The starting design is a 120-residue nanobody with no confidently predicted placement on its target, C-type lectin domain family 2 member D from Branchiopoda. Every structure and every verdict on binding here is computed, and none is measured.

Target sequence: MQRIVLLLVIFLARESDSLVRPRYFCPADFVRLGNGCYYFSSYIASWQNAHFACRDHGAQLAVLDSRWEDNTIQTYLSRPEFARLERWIGGLYDWSGQRWLWGATGQPMSFLGFGELSEGRLREWHCVYMDPEQGHRWNHKLCTRNLHYICELPLTKASPAQILQ

Starting nanobody: QVQLQESGGGLVQPGGSLRLSCAASGFTFSSRAMYWVRQAPEKGLEWVSTITQNETTTYYKDSVKGRFTVSRDNAKNTLYLQMNSLKPEDAAQYYCATSSGRNGGLGTYRGQGTQVTVSS

The predicted pose of the binder on its target:
């Protein structure tokens, strides 16, 4: 009798979890924006070092591969209380293919969020950043420059233990 | 830990000038971008200017470009804002700020602020 009651209590607790929409959250120091978790660094780094810093947090340099995601980040960063800073994202120029790639995936970009670019500028060794002077539309500069950076990771589904807290 | 203290505010007539200072301590000043924000009565906080940590690269809100100049002295851990051609709409409590690692890395530390009043 007591074992059946305990199993029923456990079962009801699990059913209660299934009757509620799954809760998603971001790890500490990441903010949820749309369907992603983003960290906006307090320190500057070269693009390469920013890439490694994001990986050390279990994340990657931001991949803004849709207009909706890009607009979401731009809108958030454009809030009047936030400082306007140049921030690396995960894009770099592939000189051999003469196109922009996402460094984390090696895939060509299907969406381009660039603002105005200076024509005739050499893009060799250039990486992509969000440009506060263009409403956080994208621009590019030498990957060796030290900028702030944006890390991204997917939403984390809450565990049963985290839900009960 | 992070401490920021603004000074240099006051009352000026339209067209006048003020120089704000911000003394910083409790962090490695030269490793952080610094910025000025302001808040007018019954209004939200508004970004004004940014200066990068090891560059003279500066950014300004459009309404203050050409009138305000941000600068820093990393040896003295001090941030400055030179405000020229002040207008009544510039009247506000001015805060210096730097980024923190809180709230997705966009949290800020700010001082108590210094009041700028522009009146005829």

Residues are numbered sequentially along each chain, not by an antibody scheme. Each trial makes substitutions in the parent, the best nanobody so far, and is judged against it.

## Trial 1: G104N+G105I

Neither of these CDR3 glycines has contacts that can be assigned. What happens when both gain side chains?

Computed binding goes up, and this variant becomes the parent. Binder Asn104 pairs backbone to backbone with target Phe40 and hydrogen-bonds with target Ser41 and Ser42. Binder Ile105 nestles against target Phe40, Tyr76 and Phe82. Polar anchoring beside a covered aromatic patch probably settles the loop, though neither substitution can be credited alone.

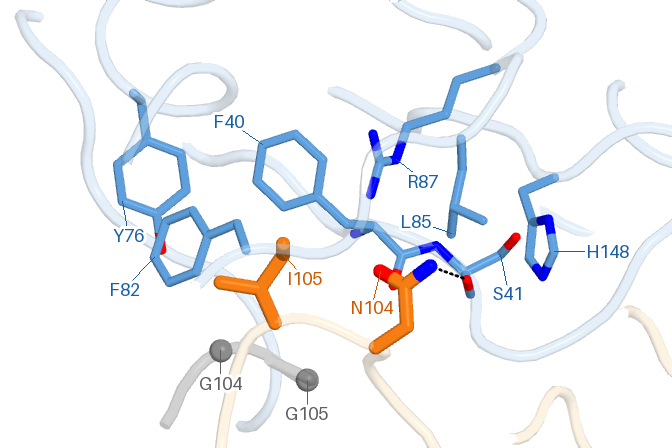
G104N+G105I near target Phe40, Ser41, Tyr76 and Phe82, with old residues in gray, new side chains in orange and target residues in blue. Here and below, any dashes link polar atoms that lie close in one sampled model; only those that persist from model to model count as bonds in the text.

## Trial 2: Y59K+N103K

In CDR2, Tyr59 rests against target Leu85 and Glu86, hydrogen-bonding to the latter. In CDR3, Asn103 hydrogen-bonds to the backbone of target Asp29 and, through its own backbone, to target Ser42. How do two lysines fare?

The variant ranks far lower and has no reliable placement. Long, charged lysines may reproduce neither the ring's packing nor the amide's geometry, but their effects cannot be separated.

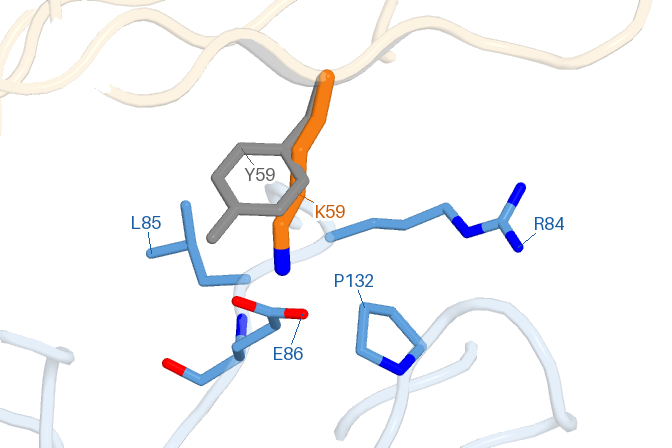
Y59K beside target Arg84, Leu85 and Glu86.

## Trial 3: N103L+N104G

These CDR3 asparagines together engage target Asp29, Phe40, Ser41 and Ser42. What follows from exchanging them for leucine and glycine?

Computed binding drops sharply, and the binder's position becomes uncertain. Both amides are gone, and glycine probably loosens the backbone that pairs with target Phe40.

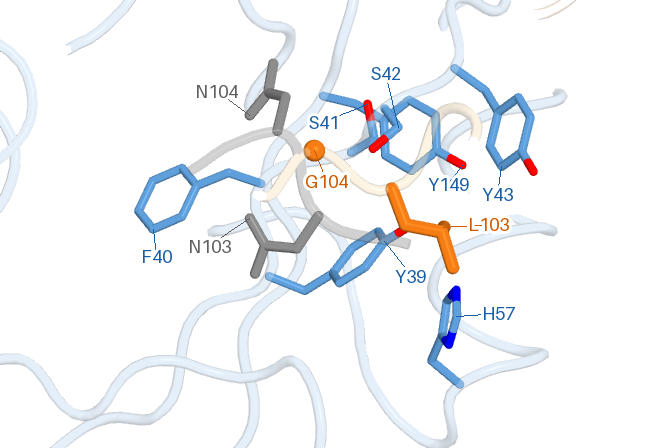
N103L+N104G near target Tyr39, Phe40, Ser41 and Ser42.

## Trial 4: T52Q+G101V

Thr52 in CDR2 grazes target His148, while Gly101 in CDR3 brushes target Ser42 and Tyr43. What do larger residues do here?

They are expected to hurt badly, and no dependable complex emerges. Light contact need not mean spare room: either residue might crowd the interface, or valine might restrict a bend that glycine allows.

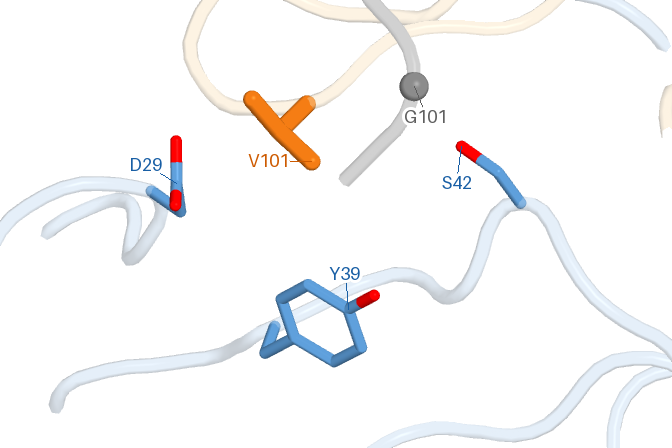
G101V near target Asp29, Tyr39 and Ser42.

## Trial 5: R102S

Arg102 in CDR3 lies against target Asp29 in a salt bridge, and its backbone hydrogen-bonds to target Tyr39. How does serine compare?

Serine ranks far worse, leaving the docking unresolved. It may be too small to support this part of the loop, although size and charge change together here.

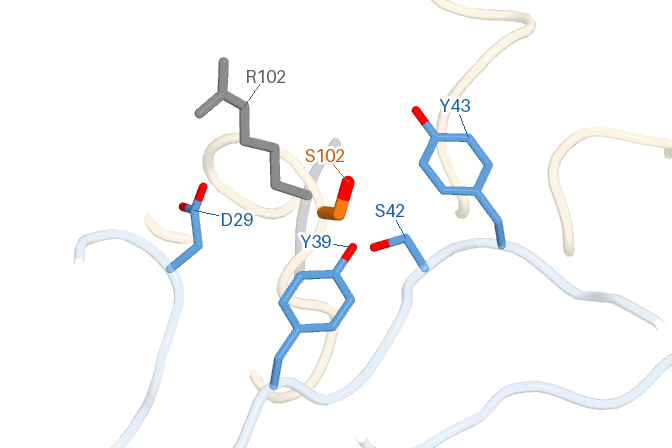
R102S with target Asp29, Tyr39, Ser42 and Tyr43.

## Trial 6: N103L

Binder Asn103 hydrogen-bonds to the backbone of target Asp29. What does leucine do with the rest of the parent intact?

It is predicted to diminish binding greatly, with no trustworthy pose. Leucine is close to asparagine in size but nonpolar, which suggests that the amide's hydrogen bond matters.

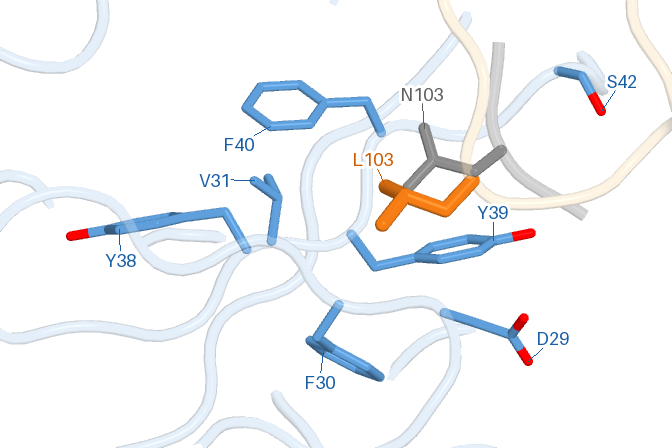
N103L near target Asp29, Val31 and Tyr39.

## Trial 7: G107I

Gly107 in CDR3 makes no consistent contact with the target. What is the effect of isoleucine?

Computed binding falls steeply, and the binder cannot be placed reliably. Contacts do not explain this; the loop may need glycine's small size or backbone freedom.

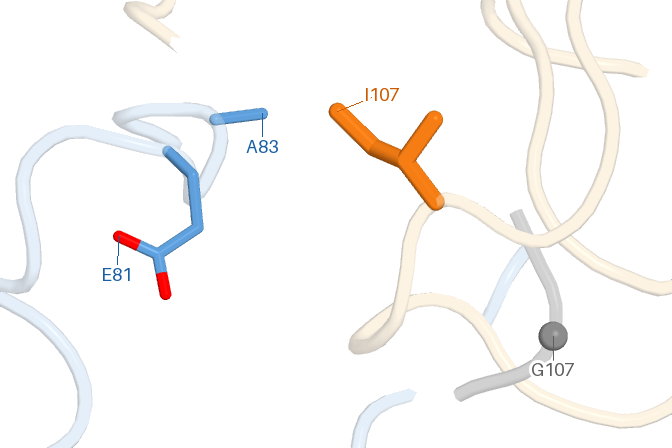
G107I with target Glu81 and Ala83.

## Trial 8: R102T+N103S

Binder Arg102 and Asn103 both engage target Asp29, by salt bridge and hydrogen bond respectively. How do two small hydroxyl residues perform?

The pair ranks far lower, without a settled interface. Polarity alone seems insufficient, perhaps because these shorter side chains cannot reach the same partners.

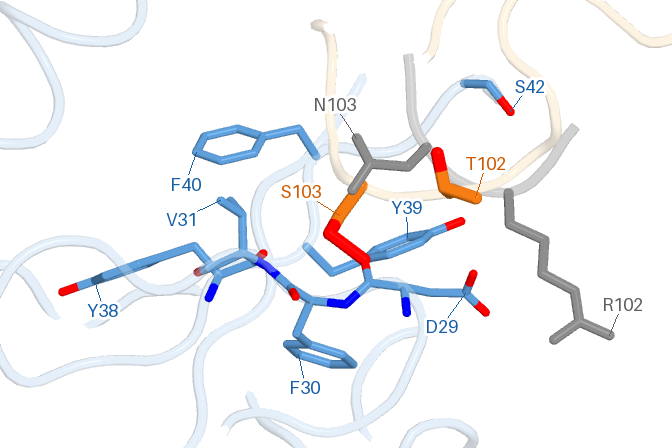
R102T+N103S near target Asp29, Tyr39 and Ser42.

## Trial 9: Y59R+N104Q

Binder Tyr59 touches target Leu85 and Glu86, while binder Asn104 lies along target Phe40, Ser41 and Ser42. What do arginine and a longer amide bring?

They are expected to hurt severely, and the predicted arrangement is unreliable. Glutamine may overshoot the backbone of target Ser41, or arginine may pack less well than the ring; either could be responsible.

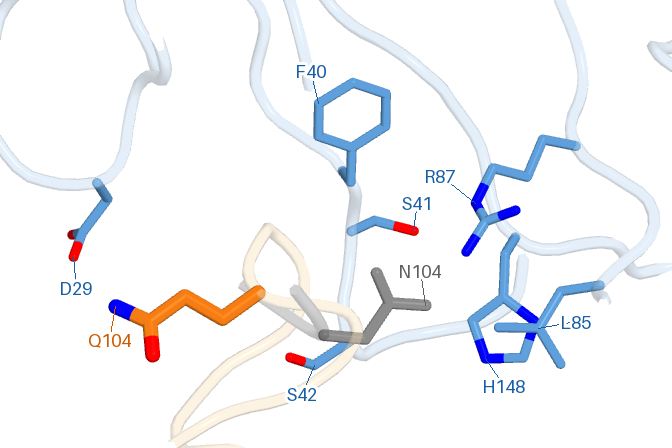
N104Q beside target Phe40, Ser41 and Ser42.

## Trial 10: N103M

Binder Asn103 still holds the backbone of target Asp29. How does flexible methionine do in its place?

Computed binding goes far down, and no clear pose remains. Flexibility apparently cannot make up for the missing hydrogen-bond donor.

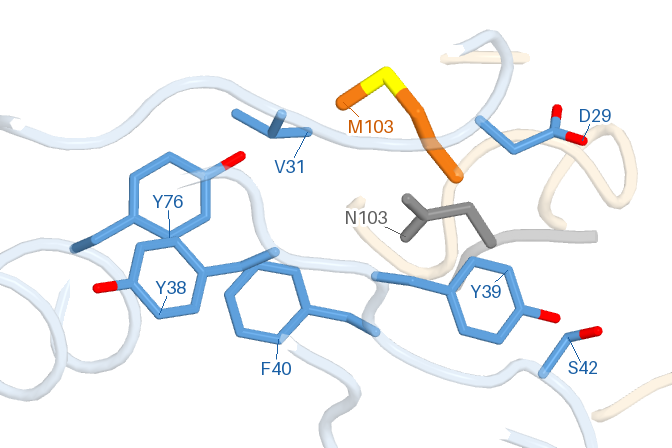
N103M near target Asp29, Val31 and Tyr39.

## Trial 11: T50Y

Thr50 in CDR2 touches only target Leu85. What happens with a bulky aromatic residue here?

Tyrosine is predicted to boost binding greatly and is carried forward. Its ring lies against target Ala83, Leu85 and His148, and it hydrogen-bonds to that histidine, probably filling space that threonine leaves empty. Binder Gln53, Tyr59 and Asn104 also gain packing against target Tyr43, His148 and Ser42 respectively, while binder Ser99 loses its hydrogen bond to target Ser42.

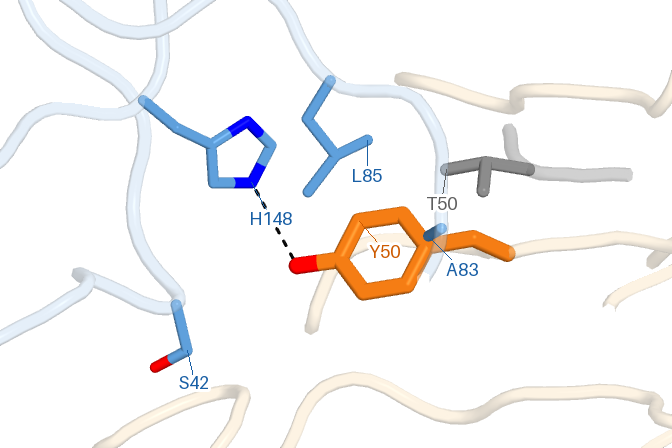
T50Y with target Ala83, Leu85 and His148.

## Trial 12: R102H

In this parent, binder Arg102 hydrogen-bonds through its backbone to target Tyr39 and Ser42, with no salt bridge. How does histidine compare?

It ranks higher and joins the parent. Binder His102 keeps both partners and adds a backbone hydrogen bond to target Asp29. Binder Tyr35 gains contacts with target Phe82 and Ala83, and binder Asn104 with target Leu85, though some contacts to target Ser42 disappear. A compact ring may seat the loop better while retaining bulk that serine lacks; a full positive charge seems unnecessary.

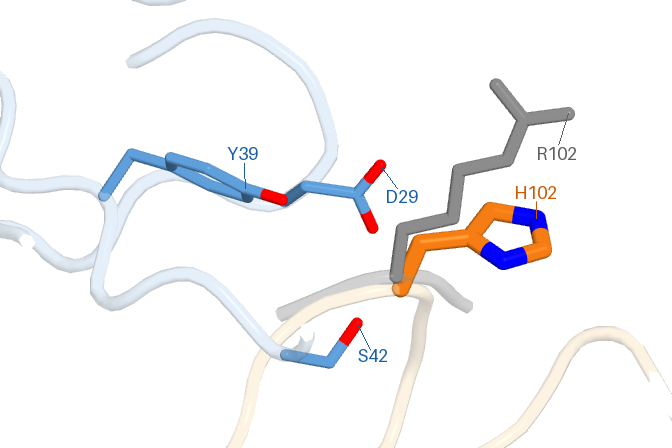
R102H beside target Asp29, Tyr39 and Ser42.

## Trial 13: N103R

Binder Asn103 now leans on target Tyr39 as well as bonding to the backbone of target Asp29. What does arginine do near this acidic residue?

It ranks far worse and only skims target Asp29. Hydrogen bonds from binder His102 to target Asp29 and from binder Asn104 to target Arg87 also vanish, suggesting that the long side chain unsettles its neighbours.

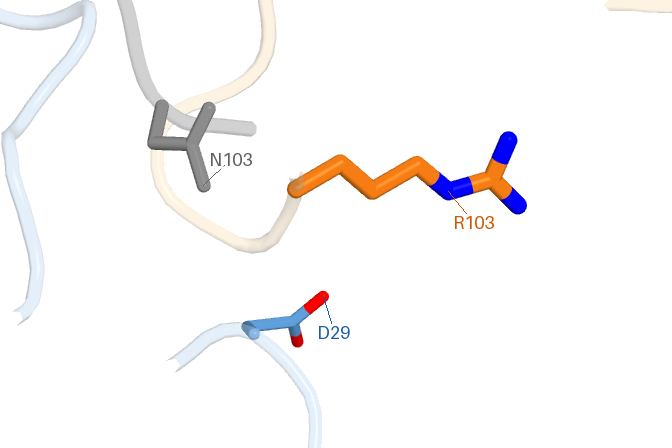
N103R with target Asp29.

## Trial 14: I105L

Binder Ile105 sits against target Phe40, Tyr76 and Phe82. Does moving the side chain's branch matter?

Computed binding is essentially unchanged, so the parent keeps isoleucine. Leucine meets the same rings, suggesting that this patch responds more to hydrophobic bulk than to exact shape.

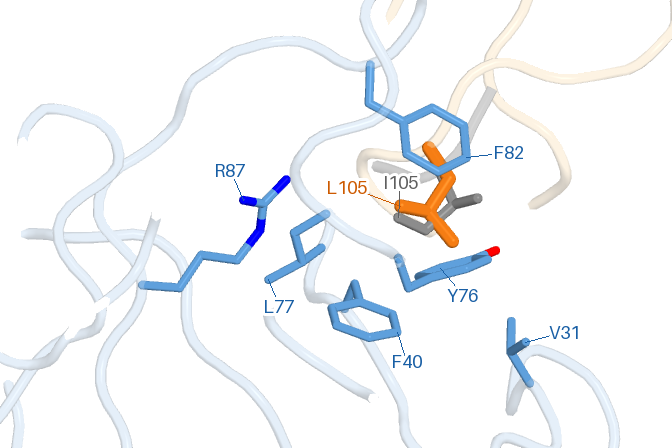
I105L among target Phe40, Tyr76 and Phe82.

## Trial 15: N103Y

Binder Asn103 contacts both the backbone of target Asp29 and the aromatic target Tyr39. How does tyrosine fare there?

Computed binding goes down, though less drastically than with arginine. Binder Tyr103 settles on target Val31 instead, and binder His102 and Asn104 again lose their bonds to target Asp29 and Arg87. The new packing probably repays only part of that loss.

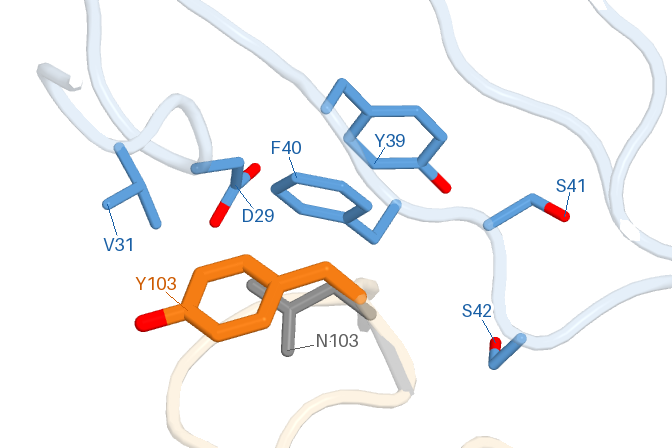
N103Y near target Asp29, Val31 and Tyr39.

## Trial 16: Y50T

Binder Tyr50 covers target Ala83 and Leu85 and hydrogen-bonds to target His148. With binder His102 in place, what does returning to threonine do?

The reversal is expected to hurt greatly. Threonine reaches only target Leu85, and binder Tyr35 and Gln53 lose contacts too. A new salt bridge from binder Lys65 to target Glu133 does not compensate, suggesting that tyrosine helps seat the wider interface.

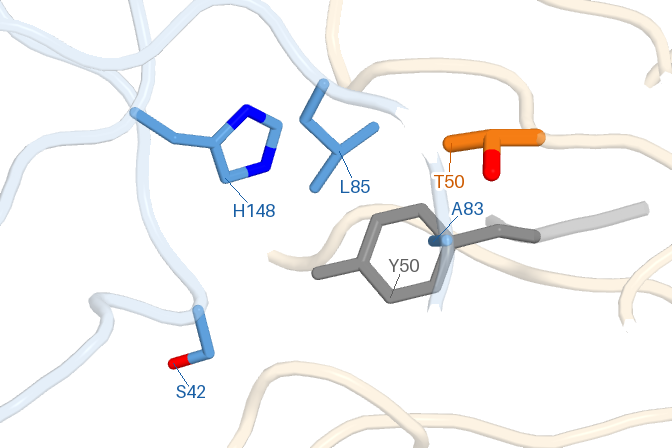
Y50T with target Ala83, Leu85 and His148.

## The design and its interface

The best design is that of trial 12, T50Y+R102H+G104N+G105I. It ranks far higher than the start, and its interface is predicted with confidence.

Final sequence: QVQLQESGGGLVQPGGSLRLSCAASGFTFSSRAMYWVRQAPEKGLEWVSYITQNETTTYYKDSVKGRFTVSRDNAKNTLYLQMNSLKPEDAAQYYCATSSGHNNILGTYRGQGTQVTVSS

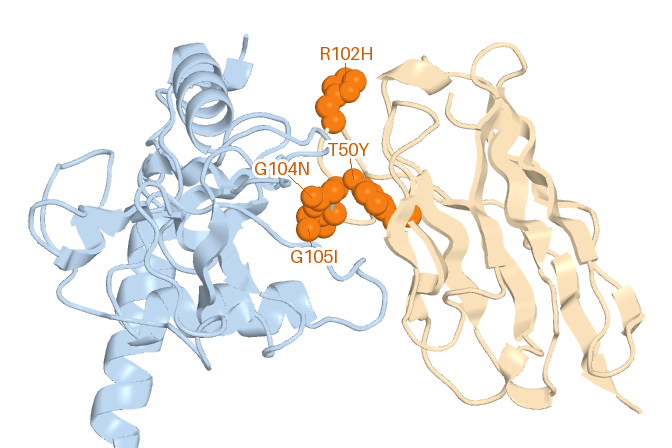
The whole complex, with the target in pale blue, the binder in pale orange and side chains that differ from the start as orange spheres.

The predictions favor a CDR3 that joins precise hydrogen bonding to hydrophobic packing. Binder His102, Asn103 and Asn104 engage target Asp29 and the stretch from Tyr39 to Ser42, largely through backbone atoms on one side or the other. Isoleucine or leucine at binder position 105 covers target Phe40, Tyr76 and Phe82.

They also favor tyrosine at binder position 50, spanning target Ala83, Leu85 and His148, with binder Tyr59 alongside. Binder Tyr35, Leu106 and the framework's Leu45 and Trp47 hold the target loop from Pro80 to Arg84, although no trial tests them.

For predicted binding, avoid replacing binder Asn103, shrinking position 102 to serine or 50 to threonine, or putting isoleucine at 107. Basic residues at binder position 59, larger ones at 52 and 101, and glycine or glutamine at 104 also look unfavorable, but that evidence comes only from paired substitutions.